The target is a DUF3263 domain-containing protein from Actinomycetes, or possibly one domain of it: MTSIMTTELLDFEEQWPRWSGRKDEAIRARFGVPPARYFQLLEHAIDTREALEARPILVRRLLRQRAVGGRRNAS

The starting binder is an antibody Fv with heavy and light variable domains: VH: EVQLQQSGAELVKPGASVKLSCTASGFTITLYWIHWVKQRPEQGLEWIGRIIPVVDITKYDPKFQGKATITADTSSNTAYLQLSSLTSEDTAVYYCARLKDGAYWGQGTTLTVSS VL: DIVLTQSQKFMSTSVGDRVSVTCKASQNIYDYLAWYQQKPGQSPKALIYSATNRHSGVPDRFTGSGSGTDFTLTISNVQSEDLAEYFCQQSYSEIPTFGGGTKLEIK

Backbone model:
Amino acid sequence: MTSIMTTELLDFEEQWPRWSGRKDEAIRARFGVPPARYFQLLEHAIDTREALEARPILVRRLLRQRAVGGRRNAS
Amino acid sequence: EVQLQQSGAELVKPGASVKLSCTASGFTITLYWIHWVKQRPEQGLEWIGRIIPVVDITKYDPKFQGKATITADTSSNTAYLQLSSLTSEDTAVYYCARLKDGAYWGQGTTLTVSS
Amino acid sequence: DIVLTQSQKFMSTSVGDRVSVTCKASQNIYDYLAWYQQKPGQSPKALIYSATNRHSGVPDRFTGSGSGTDFTLTISNVQSEDLAEYFCQQSYSEIPTFGGGTKLEIK
Repeated sequence: MTSIMTTELLDFEEQWPRWSGRKDEAIRARFGVPPARYFQLLEHAIDTREALEARPILVRRLLRQRAVGGRRNAS
Repeated sequence: EVQLQQSGAELVKPGASVKLSCTASGFTITLYWIHWVKQRPEQGLEWIGRIIPVVDITKYDPKFQGKATITADTSSNTAYLQLSSLTSEDTAVYYCARLKDGAYWGQGTTLTVSS
Repeated sequence: DIVLTQSQKFMSTSVGDRVSVTCKASQNIYDYLAWYQQKPGQSPKALIYSATNRHSGVPDRFTGSGSGTDFTLTISNVQSEDLAEYFCQQSYSEIPTFGGGTKLEIK
């Protein structure tokens, strides 16, 4: 059982939309996990109906960004 | 009640194409991920790909790129799997599924590719 | 690709027994593991999500446990209708994979 709720991840992502050292520090402070684990949790959270219904604009954007990044990297 | 109703069995010749359908009831496919899975007796379950209809984004297992095309029609609440250049290796049962958020599977469609 | 290994391809048991089906992942997948039941001639049906949570309508004799790389589906008080093949499935990766299955026979 994870102790981190989907809405907590989404709220944090809205507050900190861009990568930075300050975001990495805030992740550790807020969630007590390494940034790599935070992004993994976020990636799974946006793949749920719960997330899409709670934050439709944010989640749609994140899903599109992941799809574009994947295509660029795959070439 | 959540259900995924798949199209009927298909008997097709090698080299042809086929388009299988999966119609949802009890939910609107727009906000869900619709997956396609292939099953053969000795090879088990193989994930083909999935579509996210609300953003029209697909992802495929590399083994099925060029073979499979997944689409959705939100107005008919139906997802589709098209298979091209059919060979005997494509003979299988194909399932559509909602693998998260109350995982549900369709009843399966048997595809037989035979001369 | 994340490989899920179900080392027991076949298992035989009796009504009333307890049986455990195992699934081992080739890497840490945390709790992103599901269990499915497929009875002869039927489509798969979901039993467990997130390693330990039963889907609605699943009898409480089905219990999921484990995390990381080692996962177990335990069926207590086995019933004749539990004759089926059992598959694990990971959703840690964007490309899901399935275990090879474990066929449970009831004597």

Residues are numbered sequentially along each chain, and those not labelled heavy or light belong to the target. All structures and binding effects described here are computed, and none is measured.

The site is largely helical and rich in arginine. The heavy chain covers Leu52 and Leu63 and reaches Asp47, Arg49, Arg60 and Arg64, while the light chain meets Arg37, Gln40, His44 and Arg66. Each variant is built on and compared with the incumbent, the best design so far.

## Heavy Leu31 to His

Heavy Leu31, in CDR-H1, packs against Leu52. Changing it to His is predicted to destabilize the complex greatly, and no reliable binding pose emerges. A polar ring is probably a poor partner for the target's leucine. The starting design remains the incumbent.

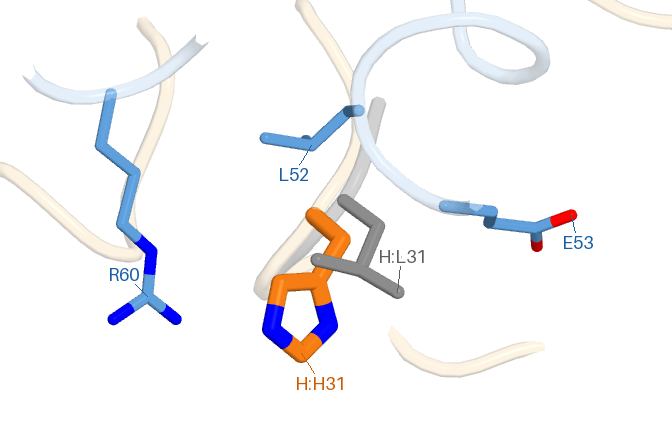
Heavy Leu31 to His, laid onto the incumbent's pose near Leu52, Glu53 and Arg60, with the old side chain gray, the new one orange and target residues blue. Throughout, dashed lines are the polar contacts of just the one model drawn; only those that persist from model to model count as bonds in the text.

## Heavy Leu31 to Glu

The same leucine, resting on Leu52, now becomes Glu. This too is predicted to be strongly destabilizing, leaves the pose uncertain and is discarded. A carboxylate would sit beside Leu52 and the like-charged Glu53. Together, the two substitutions suggest a need for a nonpolar side chain.

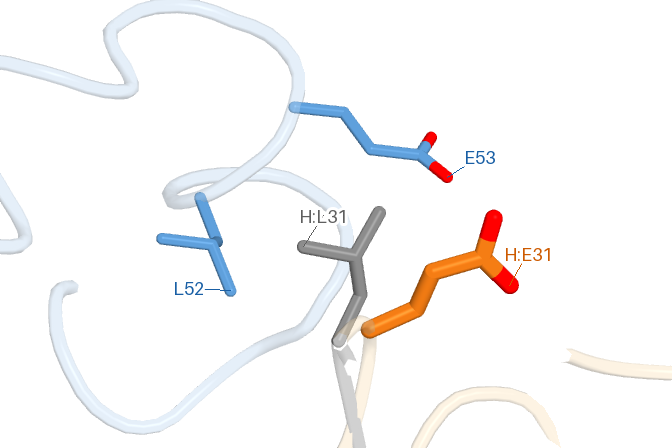
Heavy Leu31 to Glu, laid onto the incumbent's pose beside Leu52 and Glu53.

## Light Tyr92 to Asn

Light Tyr92, in CDR-L3, packs against Gln40 and His44 and makes a backbone hydrogen bond to His44. Asn in its place is predicted to stabilize the complex, and this variant becomes the incumbent. The packing disappears, but the backbone bond survives and light Tyr30 gains a hydrogen bond to Gln40. The smaller side chain may give these polar groups room to pair.

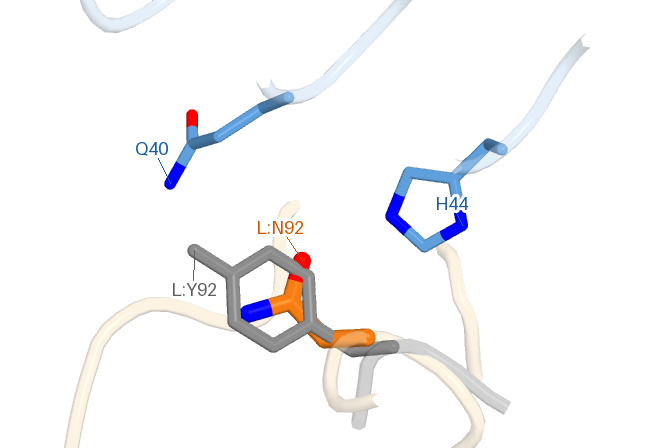
Light Tyr92 to Asn, with Gln40 and His44.

## Heavy Gly102 to Asp

Heavy Gly102, in CDR-H3, has no persistent contact with the target. Substituting Asp brings a large predicted stabilization and is carried forward. The new carboxylate forms a salt bridge with Arg49. That charge pair, which glycine cannot offer, is the likely source of the gain.

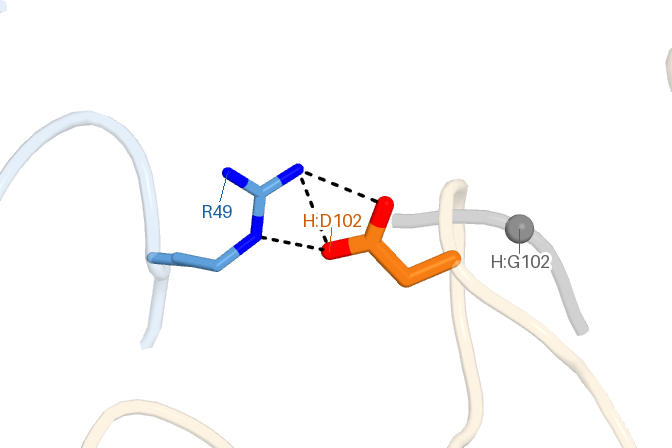
Heavy Gly102 to Asp, with Arg49.

## Heavy Ile52 to Glu, light Tyr30 to Ile

Heavy Ile52, in CDR-H2, lies against Leu63, and light Tyr30, in CDR-L1, packs against Arg37 while hydrogen bonding to Gln40. They become Glu and Ile, respectively. The pair is predicted to destabilize the complex severely, yields no dependable pose and is dropped. Either a charge against Leu63 or the loss of the tyrosine's contacts could be responsible.

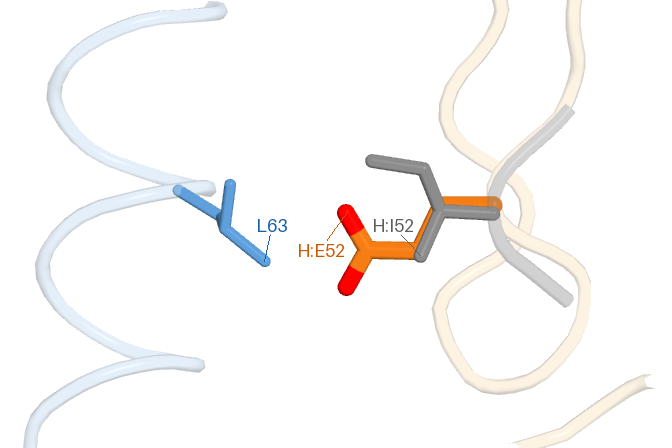
Heavy Ile52 to Glu, laid onto the incumbent's pose next to Leu63.

## Light Glu94 to Gln

Light Glu94, in CDR-L3, packs against Arg66 and forms a salt bridge with it. With Gln here, predicted stability is essentially unchanged, so the incumbent stays. The amide still packs against Arg66 and hydrogen bonds to both it and Glu43. Elsewhere, heavy Leu31 gains contact with Glu53, and heavy Lys100 loses a hydrogen bond to the Asp47 backbone. Neutral hydrogen bonds seem able to replace this salt bridge.

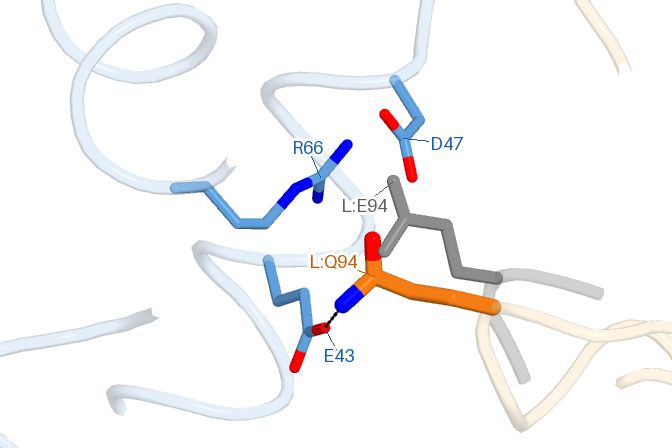
Light Glu94 to Gln, among Glu43, Asp47 and Arg66.

## Heavy Thr58 to Ser

Heavy Thr58, in CDR-H2, makes no lasting contact with the target. Trimming it to Ser leaves the complex about as stable in the prediction, and the substitution is not kept. Ser makes no steady contact either, which probably explains the indifference. Heavy Leu31 picks up Glu53, while heavy Ile57 slips off Leu63.

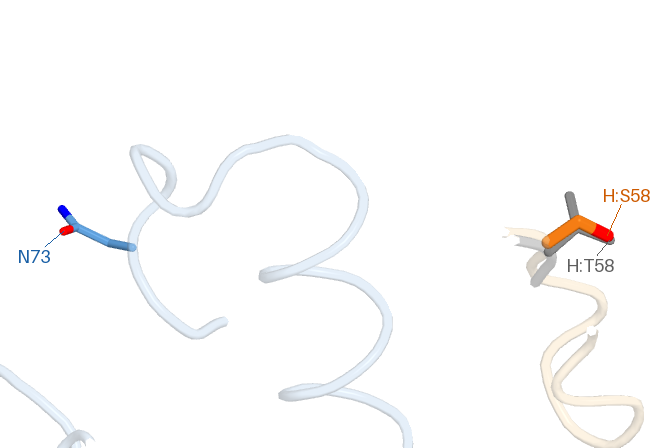
Heavy Thr58 to Ser, with Asn73.

## Heavy Trp33 to Glu, light Asn92 to Thr

Heavy Trp33, in CDR-H1, hydrogen bonds to Asp47 and packs against it, Thr48, Leu52 and Leu63. Light Asn92 holds His44 through backbone and side-chain hydrogen bonds. Changing the tryptophan to Glu and the asparagine to Thr is predicted to destabilize the complex sharply. No credible pose results, and the incumbent stands. Trading a broad indole for an acid beside Asp47 is a plausible cause, though the two effects cannot be separated.

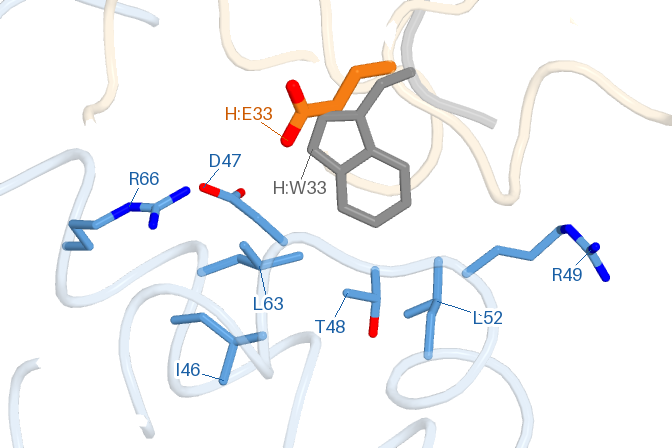
Heavy Trp33 to Glu, laid onto the incumbent's pose among Asp47, Thr48, Leu52 and Leu63.

## Light Tyr32 to Phe

Light Tyr32, in CDR-L1, packs against His44. Phe, which lacks only the hydroxyl, is predicted to destabilize the complex and is not adopted. The ring still rests on His44, so the contacts do not explain the loss.

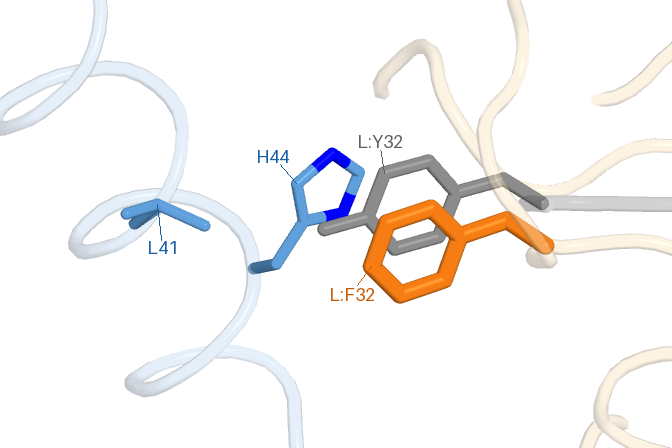
Light Tyr32 to Phe, with Leu41 and His44.

## Heavy Ile57 to Phe, heavy Lys59 to Tyr

In CDR-H2, heavy Ile57 packs against Leu63, Arg64 and Ala67, while heavy Lys59 only grazes Asn73. They become Phe and Tyr, respectively. A large destabilization is predicted, with no trustworthy pose, and both are discarded. The rings may be too bulky to lie along this helix, but neither is tested alone.

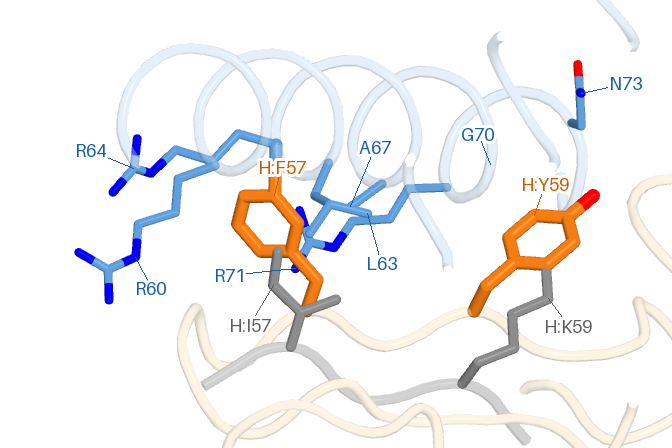
Heavy Ile57 to Phe and heavy Lys59 to Tyr, near Leu63, Arg64, Ala67 and Asn73.

## Light Tyr32 to Glu

Light Tyr32, the ring against His44, now becomes Glu. The variant is predicted to destabilize the complex markedly and is set aside. Glu packs against His44 and hydrogen bonds to it, and heavy Arg50 gains a salt bridge with Asp47. However, heavy Trp33 loses Thr48 and Leu52, and heavy Ile52 shifts from Leu63 to Leu52. The new polar bonds apparently cannot repay the disturbed packing. Since Phe also falls short, both ring and hydroxyl may matter.

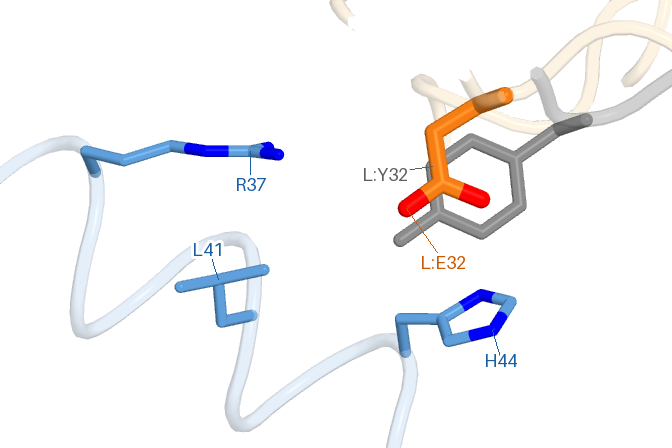
Light Tyr32 to Glu, with Arg37, Leu41 and His44.

## Heavy Val54 to Ala, heavy Asp101 to Ala

Heavy Val54, in CDR-H2, packs against Leu52 in the incumbent. Heavy Asp101, in CDR-H3, contacted Arg49 in the starting design but no longer does so steadily. Replacing both with Ala is predicted to stabilize the complex, giving a new incumbent.

Heavy Ala54 only brushes Leu52 and Arg60, and heavy Ala101 has no steady partner. Heavy Tyr32 loses its hydrogen bond to Arg49, and heavy Ile57 loses contact with Leu63. These changes do not account for the gain. Less crowding or the removal of an unpaired charge might, but neither substitution can be credited alone.

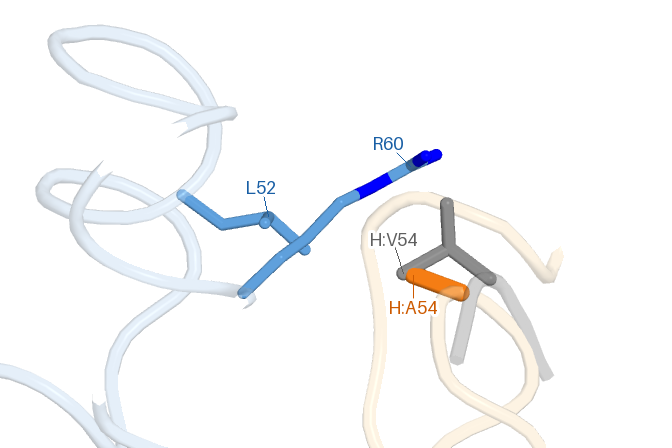
Heavy Val54 to Ala, with Leu52 and Arg60.

## Light Glu94 to Gln, light Pro96 to Leu

Light Glu94, paired with Arg66, again becomes Gln, while light Pro96, a CDR-L3 residue without steady target contact, becomes Leu. The predicted effect is neutral, and the incumbent is retained. Gln hydrogen bonds to Asp47 and Arg66, and Leu finds no regular partner. Once more, the amide appears to be an adequate stand-in for the acid.

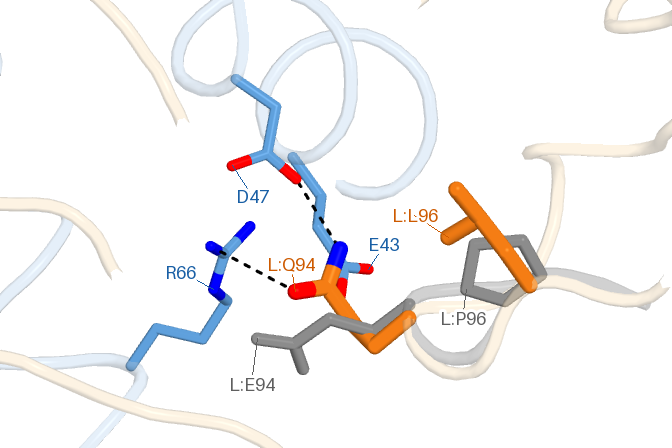
Light Glu94 to Gln and light Pro96 to Leu, with Glu43, Asp47 and Arg66.

## Light Tyr30 to Asp, light Tyr32 to Lys

Light Tyr30 contacts Arg37 and Gln40, and light Tyr32 rests on His44. They become Asp and Lys, respectively. The complex is predicted to be far less stable, its pose is unresolved, and the pair is rejected. Although Asp could in principle pair with Arg37, charged side chains probably cannot replace the surface the two rings supply.

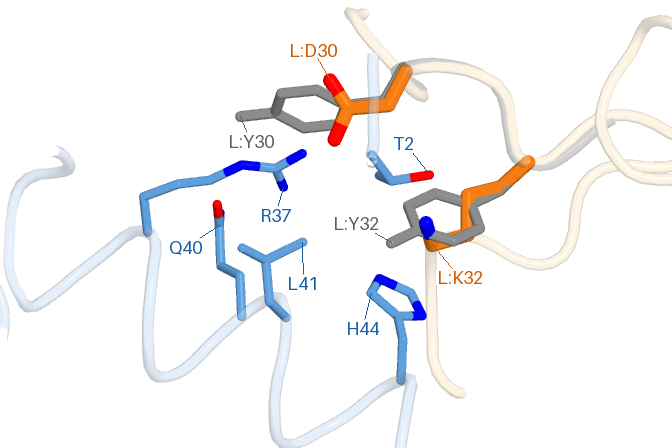
Light Tyr30 to Asp and light Tyr32 to Lys, laid onto the incumbent's pose near Arg37, Gln40 and His44.

## Heavy Leu31 to Ser, heavy Tyr32 to Trp

In CDR-H1, heavy Leu31 now packs against Leu52 and Glu53, and heavy Tyr32 against Arg49. Changing them to Ser and Trp, respectively, is predicted to destabilize the complex greatly. No convincing pose is found, and the incumbent holds. The result fits the earlier losses with polar residues at heavy position 31, though the larger ring may also contribute.

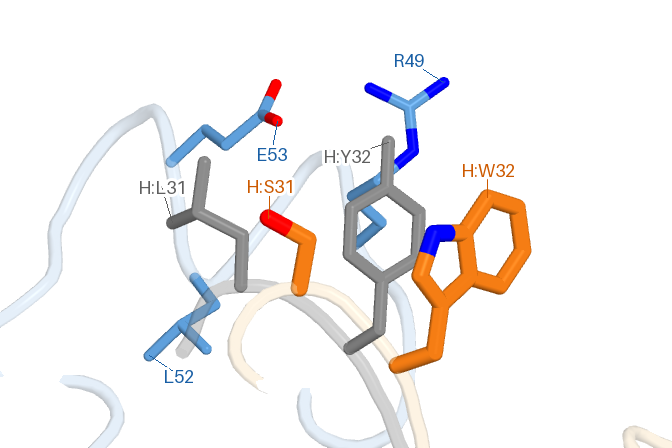
Heavy Leu31 to Ser and heavy Tyr32 to Trp, with Arg49, Leu52 and Glu53.

## The final design

The best design overall carries light Tyr92 to Asn, heavy Gly102 to Asp, heavy Val54 to Ala and heavy Asp101 to Ala. It is predicted to form a much more stable complex than the starting design, with a confidently modelled interface.

Its sequences are: VH: EVQLQQSGAELVKPGASVKLSCTASGFTITLYWIHWVKQRPEQGLEWIGRIIPAVDITKYDPKFQGKATITADTSSNTAYLQLSSLTSEDTAVYYCARLKADAYWGQGTTLTVSS VL: DIVLTQSQKFMSTSVGDRVSVTCKASQNIYDYLAWYQQKPGQSPKALIYSATNRHSGVPDRFTGSGSGTDFTLTISNVQSEDLAEYFCQQSNSEIPTFGGGTKLEIK

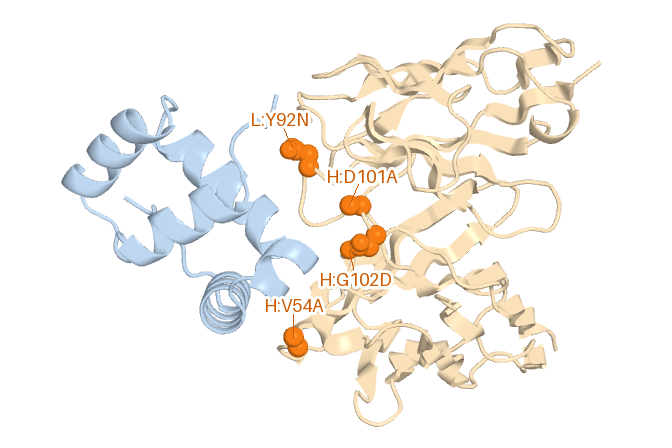
The final complex, with the target pale blue, the binder pale orange and the side chains that differ from the start as orange spheres.

## What the target wants

The predictions favor nonpolar cover over Leu52 and Leu63, supplied by heavy Leu31, Trp33, Ile52 and Val55, with heavy Ile57 alongside on Arg64 and Ala67. Of these, only heavy Leu31 is probed alone. At Arg49 they favor an acid at heavy position 102. Around Arg37, Gln40 and His44 they favor tyrosines at light positions 30 and 32, with a small hydrogen-bonding Asn at light position 92. Arg66 accepts either Glu or Gln at light position 94, and Ala at heavy positions 54 and 101 is favored as a pair.

The predictions argue against polar or charged residues on the leucine patch, replacing the CDR-L1 tyrosines, and adding rings at heavy positions 57 and 59 together. Despite the target's many arginines, an added acid is favored only where it reaches one without displacing a packing residue.